# Shaping a minibinder against DarP

Our target was the dual-action ribosomal maturation protein DarP from Sinobacterium: MSDEQEFEYDGPSKSQIKREMHELQKIAQRLVELPKAERARIPLNEKLIDAIATAHRIKSREALRRQIAYTGKVLRTIDIEPIIEALDKIDRGQLELAHRFRRVEAMRDKVVAEGLPALEEVLSNYPGADRQHLRQLTRQITKESKEQKPPAAARKLFKYLRELESER

We started from this 87-residue minibinder: MNIEKVEKILRVIKQMLPLVEEGKGANEEVYYSILGAMYDSDNPELKKIAEDLLYAPSKEEKLEILKKALKKNKKELKELEKEAAAQ

In silico complex, binder last:
Amino acid sequence: MSDEQEFEYDGPSKSQIKREMHELQKIAQRLVELPKAERARIPLNEKLIDAIATAHRIKSREALRRQIAYTGKVLRTIDIEPIIEALDKIDRGQLELAHRFRRVEAMRDKVVAEGLPALEEVLSNYPGADRQHLRQLTRQITKESKEQKPPAAARKLFKYLRELESER
Amino acid sequence: MNIEKVEKILRVIKQMLPLVEEGKGANEEVYYSILGAMYDSDNPELKKIAEDLLYAPSKEEKLEILKKALKKNKKELKELEKEAAAQ
Repeated sequence: MSDEQEFEYDGPSKSQIKREMHELQKIAQRLVELPKAERARIPLNEKLIDAIATAHRIKSREALRRQIAYTGKVLRTIDIEPIIEALDKIDRGQLELAHRFRRVEAMRDKVVAEGLPALEEVLSNYPGADRQHLRQLTRQITKESKEQKPPAAARKLFKYLRELESER
Repeated sequence: MNIEKVEKILRVIKQMLPLVEEGKGANEEVYYSILGAMYDSDNPELKKIAEDLLYAPSKEEKLEILKKALKKNKKELKELEKEAAAQ
């Protein structure tokens, strides 16, 4: 106990403070860059709200960098765990969106490559899907491909699959 | 549009180009993560690029979309920098 108190500072080292501020500046940068709707889900105090609003009004790169550093200093004065938790929820939502895009694009590509046989998989994944509509789009995809036309039907299929995915 | 917004668009395009050129593989999850962030962006140009990429059924069309957006935004950045230097 006495040896630990004599050798260790009560606070972080100079190197630790620099690393901590770098991470806080990354969080501050992210808070400034988030879309307004997503940022509204984060529990920000008035000082942070004001700091971020100021950052949005700044046009100079140098001034913006200083404002982000200031916002990081504000983050250091509070318990940021609720902010980190809210950012994690946003990240999980973004990952889920990415997975949805991946599924829909893969399904569209399967229909383009395999044609009508792929539709049983589509209907298995999207029970609300209109079988006749899918068949019509799939036949038109094949026709446009054979005729070397722009892939209008593939675009329509993607849009339809996106709508079905949003209902899952 | 200001310099900062155009610079962000350019950074995103430069990240996406090698991911599309590489194709489906180890970086596929990174590709869709960036695409999702573009789609959710307040920036209508990023959202438009994301939608165009999603609707493009081929690698070649995706590359063309990104290269066109790159050229457009590089030109826009130079014009904005010229205007800023003149003031």

Let's begin with the site. At its centre, target F101 and F158 offered nonpolar surface to the binder's second and third helices, bordered by target R102, E105, R108, R155 and R162. Binder helix 1 reached another patch, around target R61 and L64.

Every structure and binding change here came from a model's prediction of the interface, and none was measured. A script chose the mutations, applying each set to the running best, initially the starting design.

## The aromatic centre and its borders

The first design carried Y39D+Y55F. Binder Y39, in helix 2, had rested on target F101 and hydrogen-bonded to R162, while binder Y55, in helix 3, had lain against target R155, F158 and K159. The resulting complex was predicted to be far looser than with the running best. The binder could not be placed reliably, so we had no contacts to inspect, and neither mutation could be singled out.

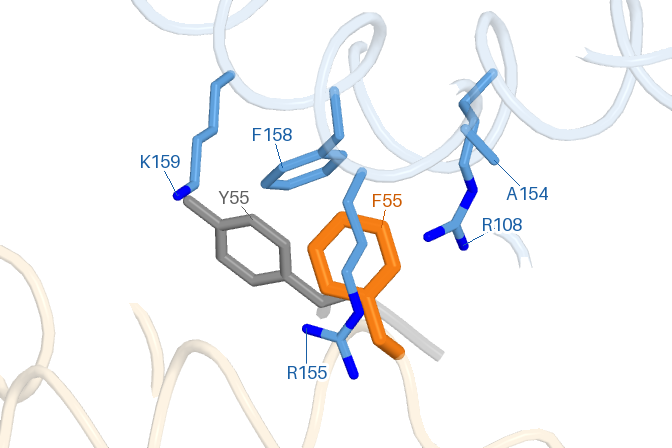
Y55F near target R155, F158 and K159, with the old side chain gray, the new one orange and target residues blue. Each close-up shows one of several predicted models, with close polar atoms joined by dashes; a bond that most other predictions lack is treated as absent in the text.

Next came L35F in helix 2, where the leucine had only grazed target F101. Owing to this mutation, the modelled complex weakened. The new ring did pack against F101, but binder L54 lost its backbone hydrogen bond to target R108. Perhaps the extra bulk disturbed the neighbouring fit.

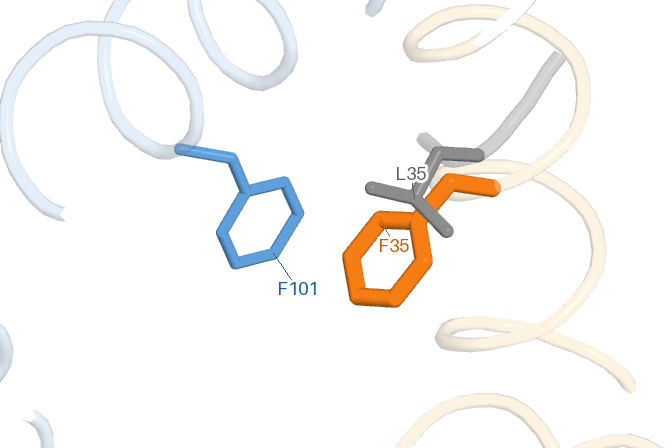
L35F beside target F101.

K8E reversed a charge in helix 1, where the lysine had brushed target E33. The predicted verdict was a large loss. The glutamate found no steady partner and the binder shifted, gaining some helix 2 contacts but losing the links from binder E4, E7 and Y39 to target L64, R61 and R162, respectively. Repulsion from target E33 may have contributed.

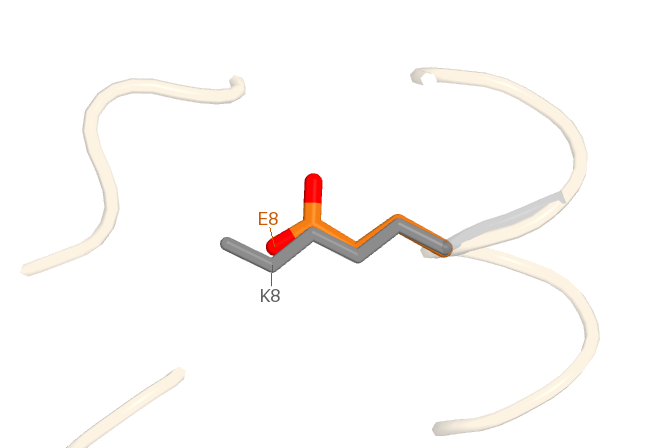
K8E, with the old binder laid onto the new pose and no target residue close enough to draw.

L54V shortened a helix 3 side chain that had sat against target F101 and F158. In terms of predicted binding, it made the binder inferior to the running best. Valine kept both contacts and the backbone bond to target R108, but binder Y39 lost its hydrogen bond to target R162. The shorter, branched side chain may have seated the helices differently.

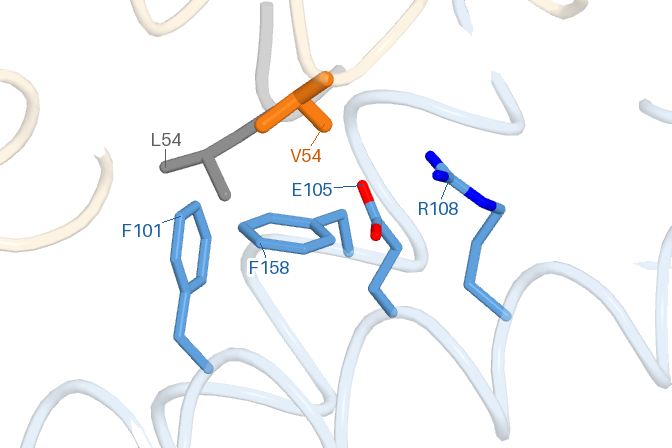
L54V among target F101, E105, R108 and F158.

Y55Q removed the ring that had lain along target R155, F158 and K159. Once it was in place, the binder was expected to bind about as before. Glutamine packed only on F158, but binder E61 gained a salt bridge to target R155, possibly in compensation. The mutation was not kept.

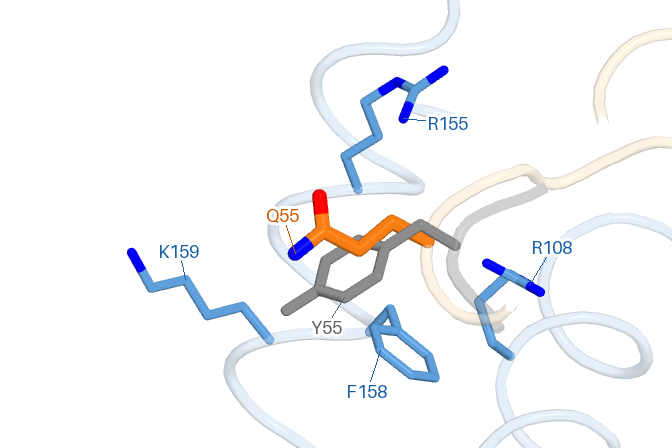
Y55Q near target R108, R155, F158 and K159.

Y39L replaced the tyrosine that had touched target F101 and R162. So, this design versus the running best: it was predicted to bind more weakly. Leucine still met F101 but could not hydrogen-bond. A wholly nonpolar side chain may have been a poor neighbour for the arginine.

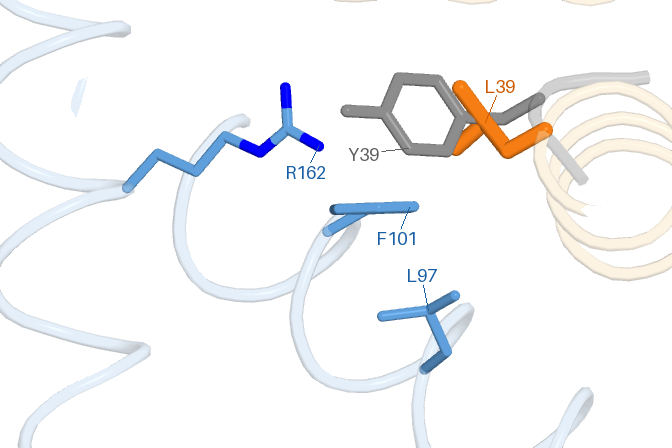
Y39L near target L97, F101 and R162.

E61D trimmed a helix 4 residue that had made only glancing contact with target P151. The complex bearing it was computed to be looser than with the running best. Aspartate grazed P151 too, so the contacts left this loss unexplained.

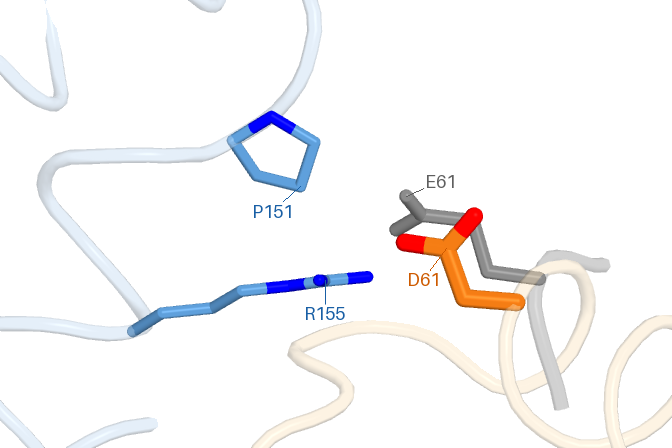
E61D near target P151 and R155.

E28R+Y31H altered helix 2, where binder E28 had formed a salt bridge with target R102 and binder Y31 had skimmed target E105. With these mutations, the modelled complex held about as before. The new arginine packed on R102 without the bridge, and the histidine had no steady contact. That bridge seemed dispensable, at least in this combination, and the starting design remained the running best.

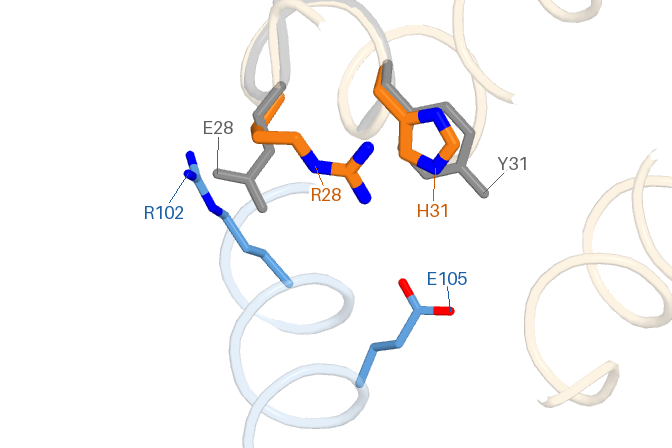
E28R+Y31H near target R102 and E105.

## The helix 1 patch and the P151 edge

Now consider E4F in helix 1, where the glutamate had leaned on target L64. The predicted verdict was a gain. Phenylalanine kept that contact and spread across target K59, S60 and R61. Lysine and arginine have long hydrocarbon stems, so this charged patch plausibly offered a ring useful nonpolar surface. E4F was carried forward as the running best.

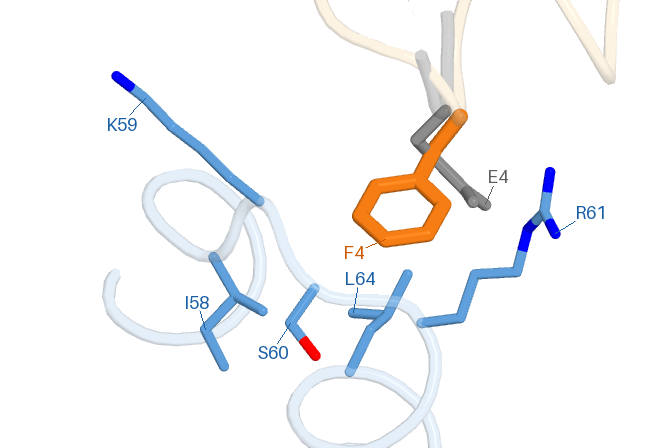
E4F beside target I58, K59, S60, R61 and L64.

Y55N took us back to the helix 3 tyrosine that had spanned target R155, F158 and K159. For binding the target, this design was predicted to be far inferior to the running best. Asparagine packed only on R155, although binder E29 gained a hydrogen bond to target H99. The longer glutamine had still reached target F158, which suggested that this reach mattered.

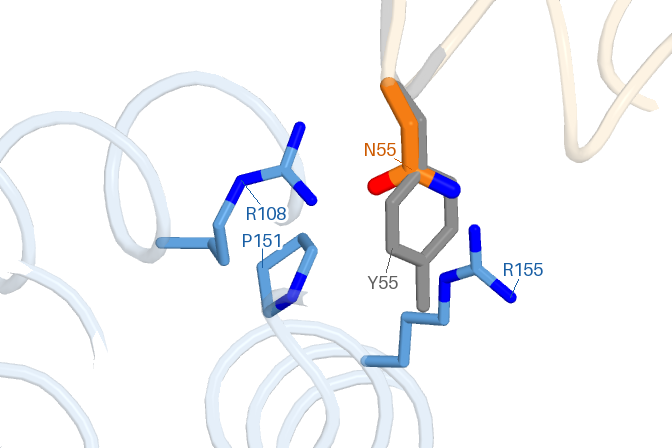
Y55N near target R108, P151 and R155, with the old binder laid onto the new pose.

P57D changed a binder loop residue that had nestled against target P151. Once aspartate was introduced, the binder was expected to bind far more loosely. The new residue had no steady contact, the pose moved, and binder D42 and Y55 lost their links to target K36 and K159, respectively. A charged group was probably ill suited to the target proline's nonpolar ring.

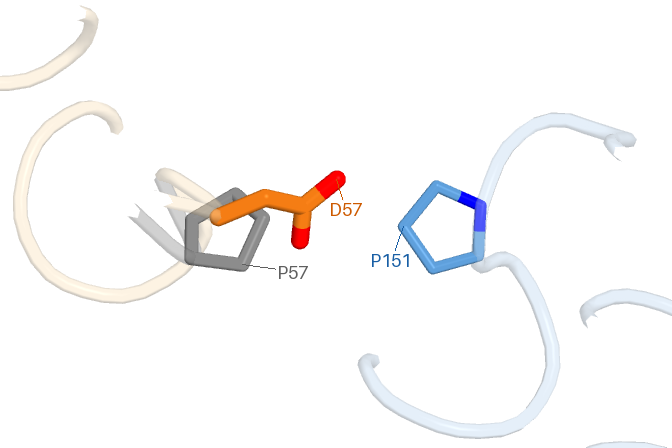
P57D near target P151, with the old binder laid onto the new pose.

F4D replaced the ring that had covered target K59, S60, R61 and L64. So, against the running best, predicted binding was weaker. Aspartate held none of those contacts, and a salt bridge from binder E81 to target R61 also disappeared. This supported the idea that position 4 contributed mainly through packing.

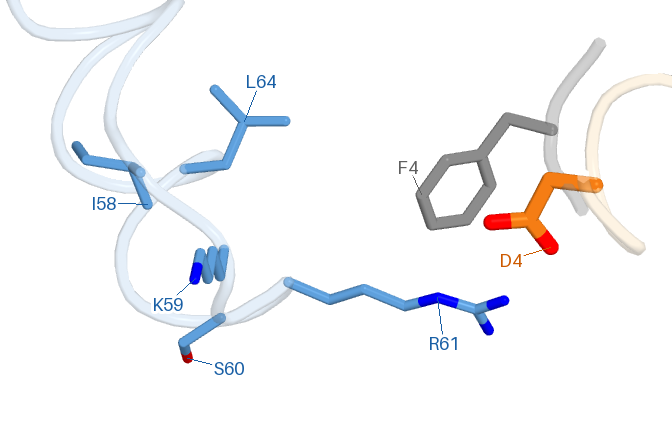
F4D near target I58, K59, S60, R61 and L64.

K24A+Y55M changed both a loop lysine with no steady target contact and the tyrosine on target R155, F158 and K159. The complex was predicted to be looser than with the running best. Alanine found no partner, methionine packed only on R155, and binder P57 came off target P151. Losing target F158 again offered a possible reason, though the two mutations were not tested separately.

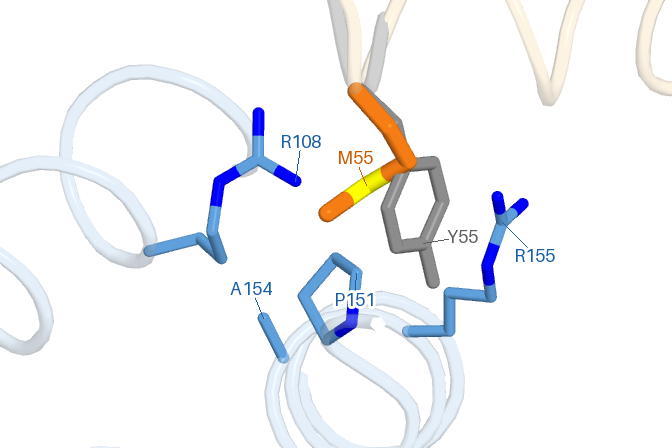
Y55M near target R108, P151, A154 and R155, with the old binder laid onto the new pose.

E7W replaced the helix 1 glutamate that had formed a salt bridge with target R61. Owing to this mutation, the computed complex weakened. Yet tryptophan packed on target K59, S60, R61 and L64, and binder I3 and F4 gained contacts too. Neither binder position 7 nor E81 now bridged to R61, and the added packing may not have repaid that loss.

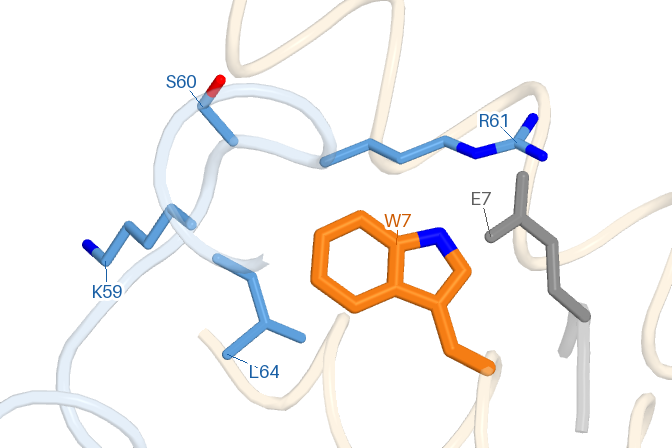
E7W beside target K59, S60, R61 and L64.

## Helix 2 and the loop after helix 3

In G36A+P57V, the helix 2 glycine had scarcely reached target L97 and F101, while the loop proline had rested on target P151. The predicted verdict was a large gain, and both mutations joined the running best.

Alanine packed against target L97, A98 and F101, and valine kept the P151 contact. Binder E51 gained a salt bridge to target R162, while binder E81 lost its bridge to target R61. The backbone hydrogen bond to target R108 passed from binder L54 to A56. Alanine may have filled a small gap and steadied the helix, and valine may have let the loop resettle, but we could credit only the pair.

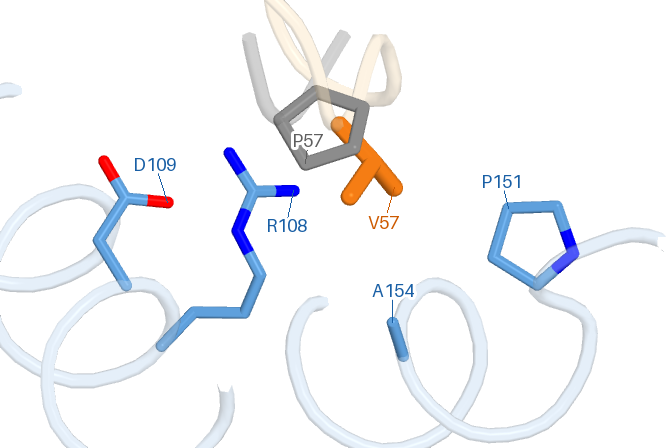
P57V near target R108, D109, P151 and A154.

E29D shortened a helix 2 glutamate that by then formed a salt bridge with target R102. In terms of predicted binding, it left the binder on par with the running best, and it was not kept. Aspartate preserved the bridge, suggesting that either length could serve.

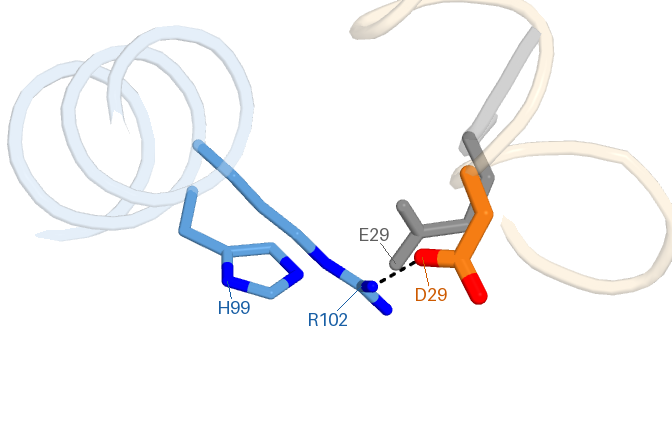
E29D near target H99 and R102.

Y39Q replaced the tyrosine that had packed on target F101 and hydrogen-bonded to R162. With glutamine in place, the binder was expected to bind about as before, so the running best stood. The F101 contact survived without the hydrogen bond. Glutamine's polar tip may have suited this spot better than leucine had, or binder E51's bridge to target R162 may have cushioned the change. The two were tried in different backgrounds, so we could not tell.

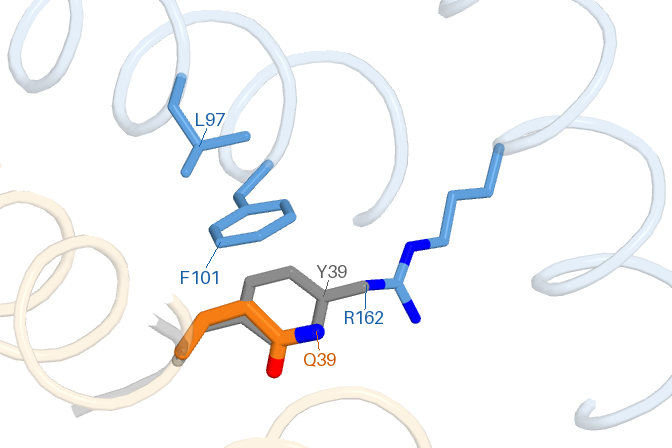
Y39Q near target L97, F101 and R162.

## The whole interface

The overall best design carried E4F+G36A+P57V. Its interface was confidently modelled, and its predicted binding was far better than at the start.

Its sequence was: MNIFKVEKILRVIKQMLPLVEEGKGANEEVYYSILAAMYDSDNPELKKIAEDLLYAVSKEEKLEILKKALKKNKKELKELEKEAAAQ

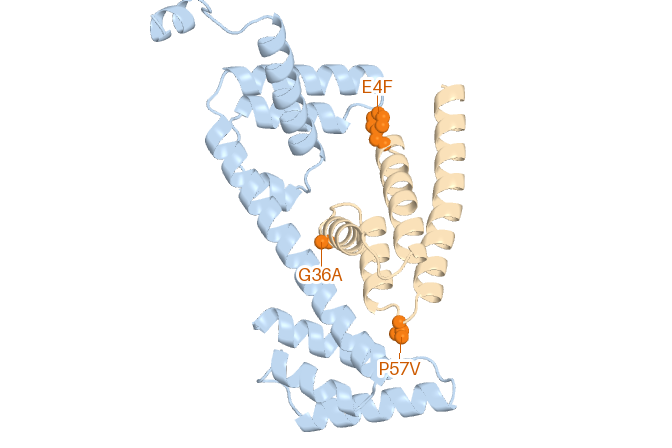
The final complex, with the target pale blue, the binder pale orange and the side chains that differ from the start as orange spheres.

What, then, did DarP want from a binder? The predictions favored nonpolar cover over target F101 and F158, supplied by binder Y32, L35, A36, Y39, L54 and Y55. They preferred leucine at binder positions 35 and 54, an aromatic ring at 4, and alanine at 36 together with valine at 57. Tyrosine or glutamine served at 39 and 55, where both reached the target's rings. Around this centre, the favored design paired binder E7, E28, E29, E51 and E61 with target arginines, and binder K62 with target E105, although not every bridge appeared essential.

The predictions disfavored acidic residues at binder positions 4, 8 and 57, a bulky ring at 7 or 35, leucine at 39, asparagine at 55, and shorter side chains at 54 or 61. Added packing tended to be favored where it cost the polar contacts little overall.